The target is a DUF3006 domain-containing protein from Bacillaceae, possibly a single domain of it: MLFNDKPCGNYTIDRIEGAIAVLLYREDTSKEINLPCTMLPVDAVEGSLLELSLDNQDHVQIKLFLEETESARKSVEALLQKLRG

The starting design is an antibody Fv with a heavy chain (HC) and a light chain (LC): VH: EVKLQESGAELVKPGASVKLSCKASGYTFTDYVMDWVKQRPGQGLEWIGNIYPKINHVNYNEKFKNKATLTVDTSSSTAYMQLSSLTSDDSAVYYCARLDFSITDDSSYLTKFWGQGTSVTVSS VL: DIVMTQSQKFMSTSVGDRVSITCKASQNIEDALSWYQQKPGKSPKPLIYWASTRFTGVPDRFTGSRSGTDFTLTISNVQSEDLADYFCEQLYRAPVTFGAGTKLELK

A model of the two together, with the target as the first chain:
């Protein structure tokens, strides 16, 4: 849990209003985080997939997924599930 | 009333570290991003980075990534900036500034509320 | 990085005049630009945010405008207390960047 009821995990940038981004939690779009774009990775745009996670020091890390990276990640996860059985 | 009370002036030796504080009052500390800015005499302003207490996330200007460390203490509503390995180039006035932002149905905005600044002088 | 250019370092004026201070962004930044006034030994005083909206308490002789990536702060009916440094700031994307400033001086 990042804070309050905002979970760690994958968020989509639903929209950017000038310089403020609205992030929606992919698994429950009622969970919303608003951030100034100065807190986001440089290449983030509307529709970007972001992973919000905690590091070993409980700091939030924000990672940007590109479409190609997301496809590769899904393929690896599917392979790993087959190996687990 | 929104207030940002920055710590007092610092006179320090090269190679030392200093930790500057910015105590916030008059608003909910965790709801707003805090920016840090450097201003040297005769030089322009430089953004050091920002910290969002609500998510404990820091974003640094690459130029300051190995110089500045931004932290918060939410129990005292205080933001901190530590400057390490001080040189004469670090002599400046340092500001904290609360970033105010809003998203409404038809509009959004960004603005800053600035502290009074803290002077750091590095002398040999 | 987004470069904010204030091409005029100094501007001379007289009380009662109209002056325009410009700031050009190196790319589209929407309306994410603020204007500040700063006097020696003081922190920046906000004048305009979101390109054209005045801060509370700022006289209406200060106006901001945008044409593409060109931003203008206009001071009509200049007063002696308006003699100061003026600079712009973009808040569109990290790193946050500033114009180098324009000093308004009395003729």
């Amino acid at each position: 849990m990042l804070f309050n009821d905002k979970p760690c995990g994958n968020y989509t940038i639903d929209r950017i209003e000038g310089a403020i981004a609205v992030l929606l939690y992919r698994e429950d779009t009622s969970k919303e985080i608003n951030l100034p774009c100065t807190m986001l990775p440089v290449d983030a745009v509307e529709g970007s997939l972001l992973e919000l996670s905690l590091d070993n020091q409980d700091h939030v890390q924000i990672k940007l997924f590109l479409e190609e990276t997301e496809s590769a990640r899904k393929s690896v996860e599917a392979l790993l599930q087959k190996l687990r059985g | 009333e929104v207030k940002l009370q920055e710590s007092g002036a610092e006179l320090v030796k090269p190679g030392a570290s200093v930790k500057l504080s910015c105590k916030a009052s008059g608003y909910t500390f965790t709801d707003y991003v805090m920016d840090w800015v450097k201003q040297r005499p005769g030089q322009g302003l430089e953004w050091i980075g920002n910290i969002y207490p609500k998510i404990n996330h820091v974003n640094y200007n690459e130029k300051f990534k190995n110089k500045a460390t931004l932290t918060v203490d939410t129990s005292s509503s205080t933001a901190y900036m530590q400057l390490s390995s001080l040189t004469s180039d670090d002599s400046a006035v340092y500001y904290c500034a609360r970033l105010d932002f809003s998203i409404t149905d038809d509009s959004s905005y960004l603005t800053k509320f600035w502290g009074q600044g803290t002077s750091v002088t590095v002398s040999s | 990085d987004i470069v904010m250019t204030q091409s005029q370092k100094f501007m001379s004026t007289s009380v009662g005049d109209r002056v325009s201070i410009t700031c050009k962004a190196s790319q589209n930044i929407e309306d994410a630009l603020s204007w500040y006034q700063q006097k020696p030994g003081k922190s920046p005083k906000p004048l305009i945010y979101w390109a054209s909206t005045r801060f509370t308490g700022v006289p209406d002789r200060f106006t901001g405008s945008r044409s593409g990536t060109d931003f203008t702060l206009t001071i009509s009916n200049v007063q002696s207390e308006d003699l100061a440094d003026y600079f712009c700031e973009q808040l569109y994307r990290a790193p946050v960047t500033f114009g180098a400033g324009t000093k308004l001086e009395l003729k």

Residues are numbered sequentially along each chain. Structures and outcomes are all computed, so every change in binding here is a prediction rather than a measurement.

The Fv sits over a short target helix containing T38 and M39. HC CDR-H2 wraps around target M39 and reaches F3, V60 and I62, while CDR-H3 covers target A19, I20, N34 and P36. The LC meets target G18, C37 and T38. This design is the first lead, and each new design is built on the current lead and compared with it.

What does HC F101L with LC A94D do? HC F101 rests on target I20, N34 and P36, and LC A94 on target T38.

Result: The pair is predicted to be damaging, and the complex cannot be placed reliably. Losing an aromatic ring or putting a charge beside target T38 could each be responsible.

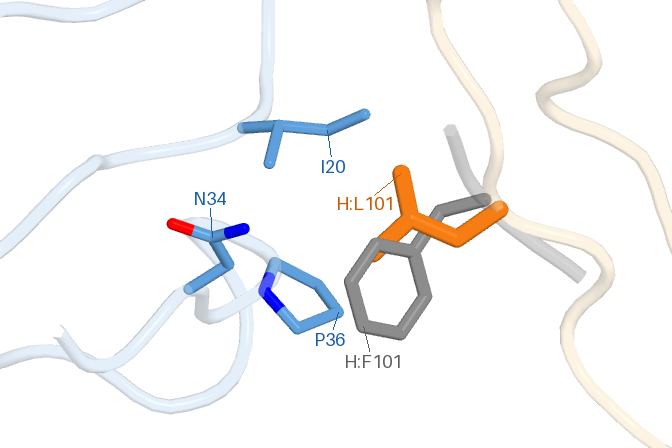
HC F101L overlaid on the earlier pose near target I20, N34 and P36, with the old side chain gray, the new one orange and the target blue. Only one of the repeated predictions is pictured each time, with dashes for its possible hydrogen bonds; the text counts only contacts that most of the models share.

How about LC W50Y/A94M? LC W50 lies against target G18, and LC A94 against target T38.

Result: These substitutions are expected to hurt. The binding mode is too uncertain to read, but tyrosine may cover the glycine less well, or methionine may need more room than alanine leaves.

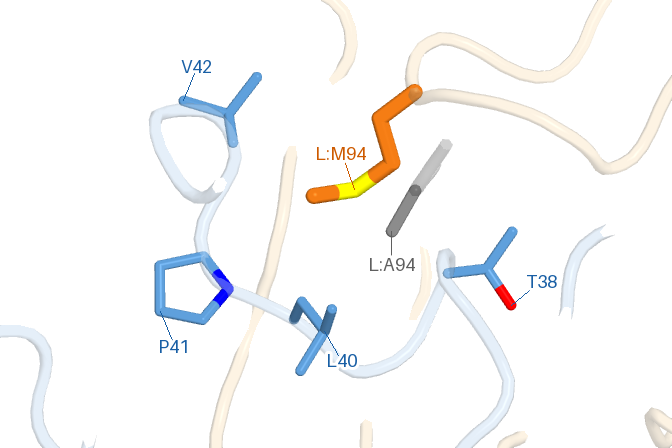
LC A94M with target T38, L40, P41 and V42.

What happens with HC K54G/H57F? HC K54 touches target F3. HC H57 contacts target M39, V60 and I62 and hydrogen bonds to the backbone of M39 and V60.

Result: The combination is predicted to be tolerated, with no clear gain, so the lead stays. HC G54 loses touch with the target, while HC F57 keeps the nonpolar contacts without the hydrogen bonds. Filling that hydrophobic patch may be what matters at HC 57.

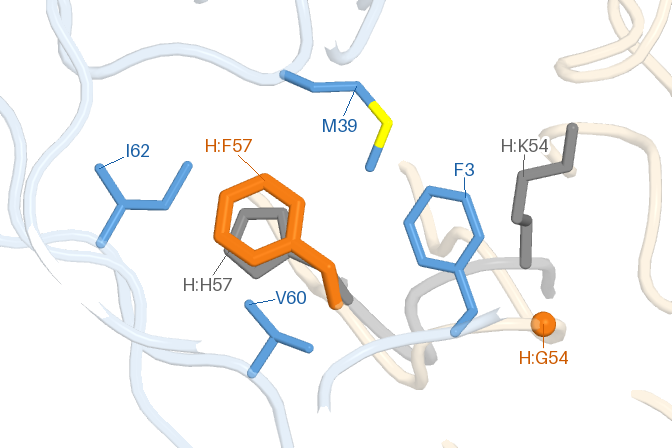
HC K54G/H57F with target F3, M39, V60 and I62.

What comes of HC I103K? This CDR-H3 isoleucine only grazes target N34.

Result: The substitution is predicted to be strongly advantageous, and this design becomes the current lead. HC K103 forms a salt bridge with target E17, which probably outweighs the nearby positive charge of target R15. Other contacts shift too: HC Y109 reaches target A19 and P36, and LC L91 reaches target T38, while HC L110 leaves target A19 and I20, and HC F101 leaves target N34.

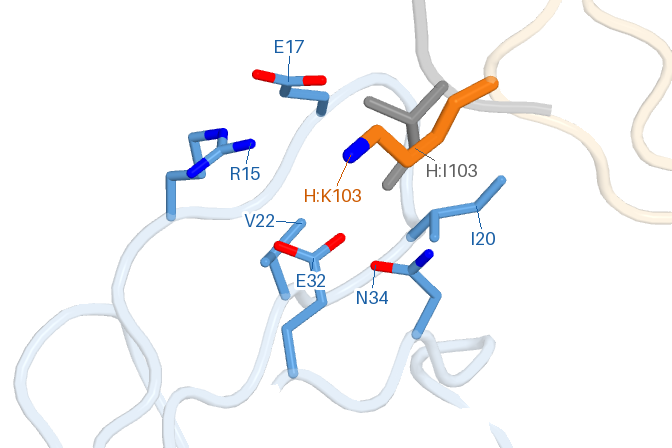
HC I103K with target R15, E17, I20, V22, E32 and N34.

Does HC N56L change anything? In the current lead, HC N56 touches target H59, hydrogen bonds to the backbone of target D58 and pairs backbone to backbone with target V60.

Result: Leucine is predicted to be tolerated but no better, and is not kept. It still meets target H59, and neighbouring HC I55 takes over the backbone bond to target V60, which may explain why little changes.

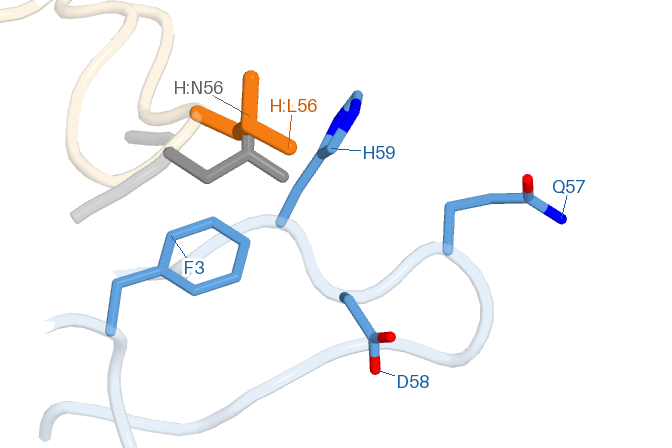
HC N56L with target F3, Q57, D58 and H59.

What about HC K103A/Y109L? HC K103 pairs with target E17, and HC Y109 lies over target A19 and P36.

Result: Together they are expected to hurt. HC A103 merely brushes target N34, and HC L109 makes no consistent contact. Losing the salt bridge is a likely cause, given the earlier gain from lysine, though the missing tyrosine may contribute.

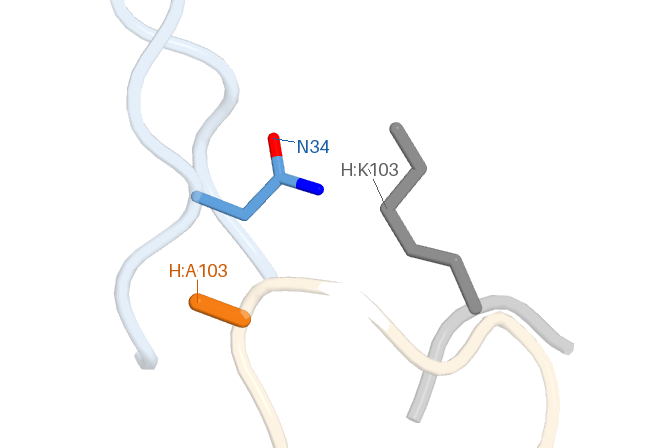
HC K103A near target N34, with the old binder overlaid on the new pose.

How does HC F101I fare? In the current lead, the phenylalanine sits against target I20 and P36.

Result: The prediction is that isoleucine is damaging. It touches the same residues, but HC Y109 loses target A19 and P36, and LC L91 loses target T38. A broad, flat ring may cover this surface and support the loop better than an aliphatic side chain, which would also fit the design containing HC F101L.

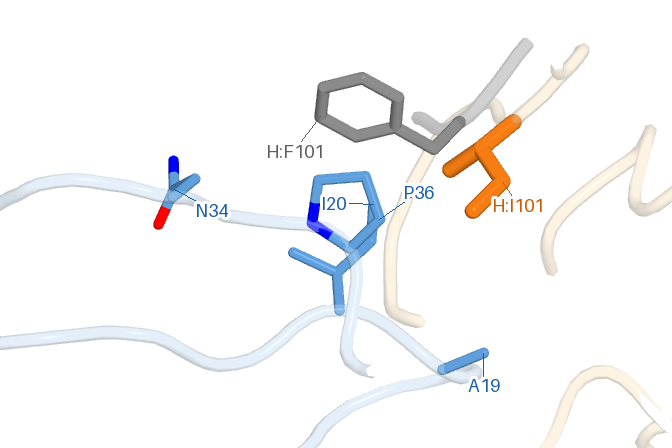
HC F101I with target A19, I20, N34 and P36.

What is the effect of HC T30P/I55P? HC T30 contacts target F3, and HC I55 lightly touches target F3, L35 and V60.

Result: This design is expected to hurt binding badly, and no dependable pose emerges. Proline restricts the backbone and has no amide hydrogen to donate, so either substitution could distort the loops facing target F3.

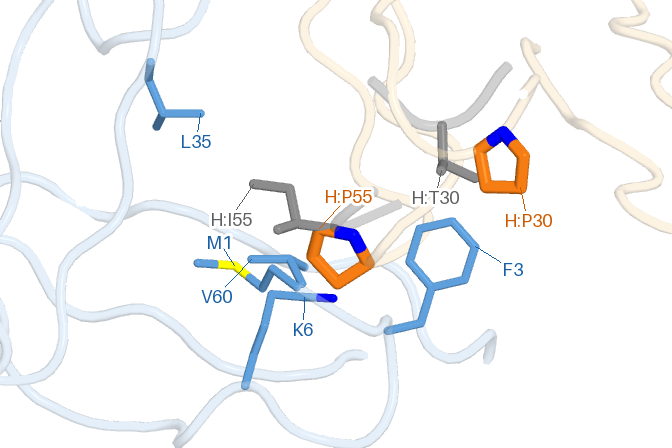
HC T30P/I55P overlaid on the earlier pose near target F3, L35 and V60.

What follows from HC N50I? The asparagine hydrogen bonds to target T38 and rests against target M39.

Result: Isoleucine is predicted to be severely damaging. It keeps the contact with target M39 but cannot make the hydrogen bond, and the HC Y109 and LC L91 contacts also disappear. Target T38 appears to need a polar partner here.

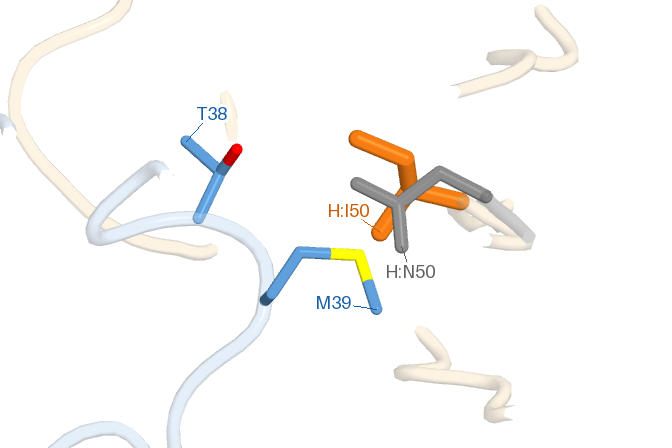
HC N50I with target T38 and M39.

Where does HC I55L/D106G take the design? HC I55 only skims target F3, L35 and V60, and HC D106 has no regular contact with the target.

Result: The pair is expected to help, and joins HC K103 in the current lead. HC L55 settles against target F3 and V60 and forms a backbone hydrogen bond with V60. HC F101 gains target L35 and LC R93 gains target V42, although HC Y109 loses its contacts. Leucine may fit the hydrophobic patch better, but HC G106, while still off the target, could help by relaxing CDR-H3 or removing a charge. The credit cannot be divided.

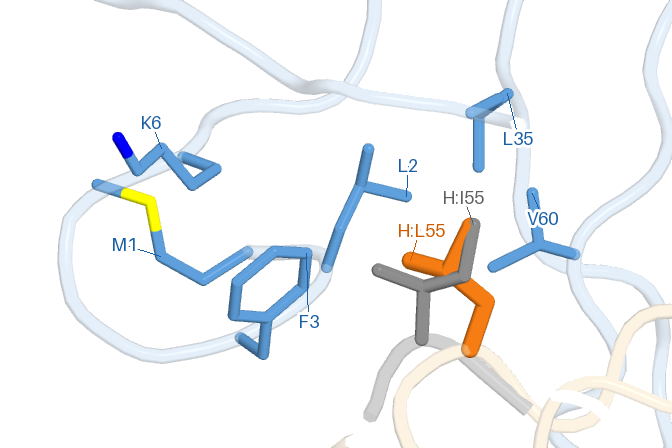
HC I55L with target L2, F3, L35 and V60.

What does LC A94F bring? The alanine's methyl group sits against target T38.

Result: A large loss is predicted, making this a very damaging substitution. LC F94 still touches target T38, but the Fv takes a different pose. The ring probably does not fit the original arrangement, and the designs with aspartate and methionine here are also consistent with a tight space.

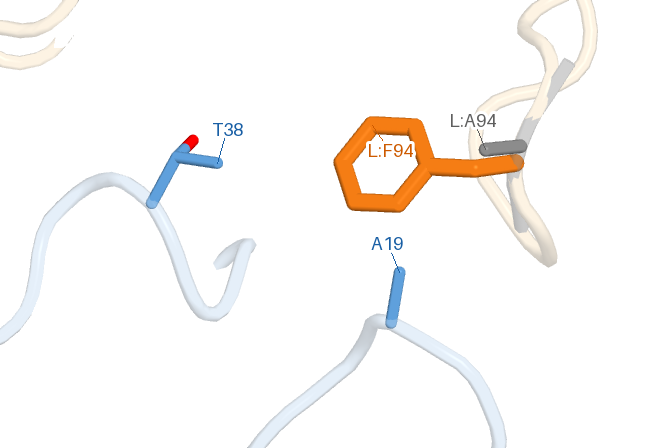
LC A94F near target A19 and T38, with the old binder overlaid on the new pose.

How does the interface respond to HC H57I? The histidine lies among target M39, V60 and I62, hydrogen bonding to the backbone of M39 and V60.

Result: The change is predicted to be tolerated, leaving the lead as it is. HC I57 gives up the hydrogen bonds, keeps the nonpolar contacts and adds target L35, while HC L55 shifts from target F3 and V60 to I33. As with phenylalanine, hydrophobic contact seems to compensate.

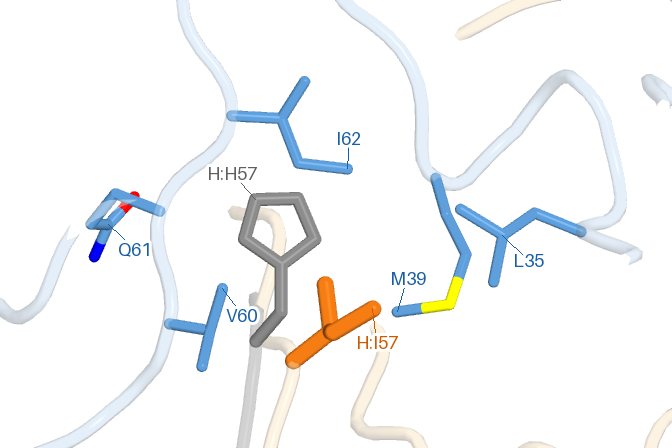
HC H57I with target L35, M39, V60 and I62.

What happens with HC L55K? The leucine nestles against target F3 and V60, with its backbone bonded to V60.

Result: Lysine is expected to hurt a great deal. With no trustworthy pose the contacts cannot be read, but burying a charge among nonpolar side chains is a plausible cost.

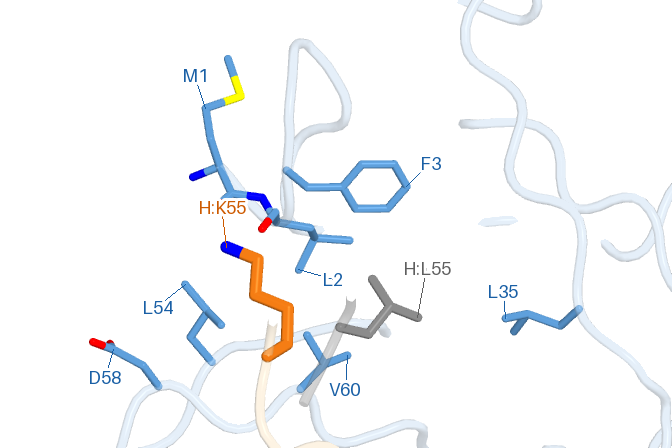
HC L55K overlaid on the earlier pose near target F3, L35 and V60.

And HC K54E/L55I? Both original residues touch target F3, and HC L55 also contacts and hydrogen bonds to target V60.

Result: This pairing is predicted to be damaging. Both new residues still meet target F3, but HC I55 trades target V60 for L35, and HC K103 loses its salt bridge to target E17. The charge reversal, the return to isoleucine or both may shift the Fv enough to disturb CDR-H3.

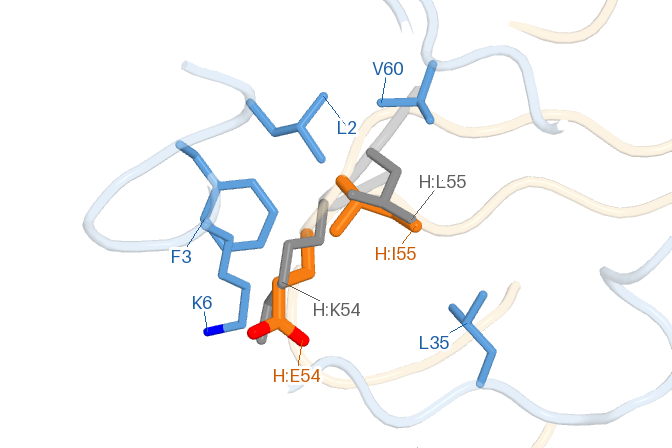
HC K54E/L55I with target L2, F3, K6, L35 and V60.

What does LC E30D do? This CDR-L1 glutamate makes no lasting contact with the target.

Result: Aspartate is predicted to be tolerated, with no clear change, and is not carried forward. It also stays off the target, although LC W50 picks up target A19. A conservative swap outside the interface probably has little to alter.

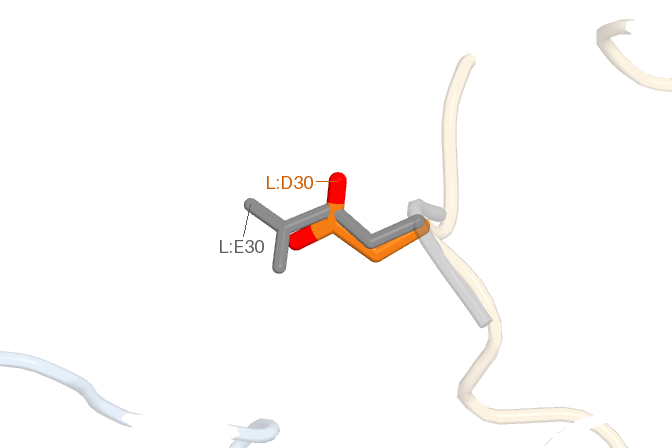
LC E30D, with no target residue close enough to be drawn.

The best design overall carries HC I55L/I103K/D106G. It is predicted to bind far better than the start, with a confidently modelled interface: VH: EVKLQESGAELVKPGASVKLSCKASGYTFTDYVMDWVKQRPGQGLEWIGNIYPKLNHVNYNEKFKNKATLTVDTSSSTAYMQLSSLTSDDSAVYYCARLDFSKTDGSSYLTKFWGQGTSVTVSS VL: DIVMTQSQKFMSTSVGDRVSITCKASQNIEDALSWYQQKPGKSPKPLIYWASTRFTGVPDRFTGSRSGTDFTLTISNVQSEDLADYFCEQLYRAPVTFGAGTKLELK

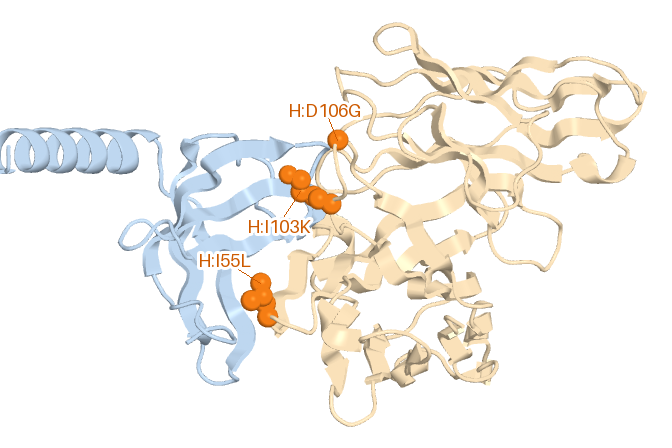
The final complex, with the target pale blue, the binder pale orange and the side chains that differ from the start as orange spheres.

The predictions favor a binder that fits closely around target T38 and M39, with a hydrogen-bonding asparagine at HC 50 and a small alanine at LC 94. In CDR-H3 they favor an aromatic ring at HC 101 over target I20 and P36, and a lysine at HC 103 that reaches target E17, the clearest single gain. Against target F3 and V60 they favor a nonpolar side chain at HC 55, with leucine doing best in the company of HC G106.

There is more freedom at HC 56, which accepts leucine, and at HC 57, where histidine, phenylalanine and isoleucine can all cover target M39, V60 and I62. The predictions argue against bulk at LC 94, losing the hydrogen bond at HC 50, replacing the ring at HC 101 with an aliphatic side chain and putting lysine at HC 55. They also warn against the proline pair at HC 30 and 55.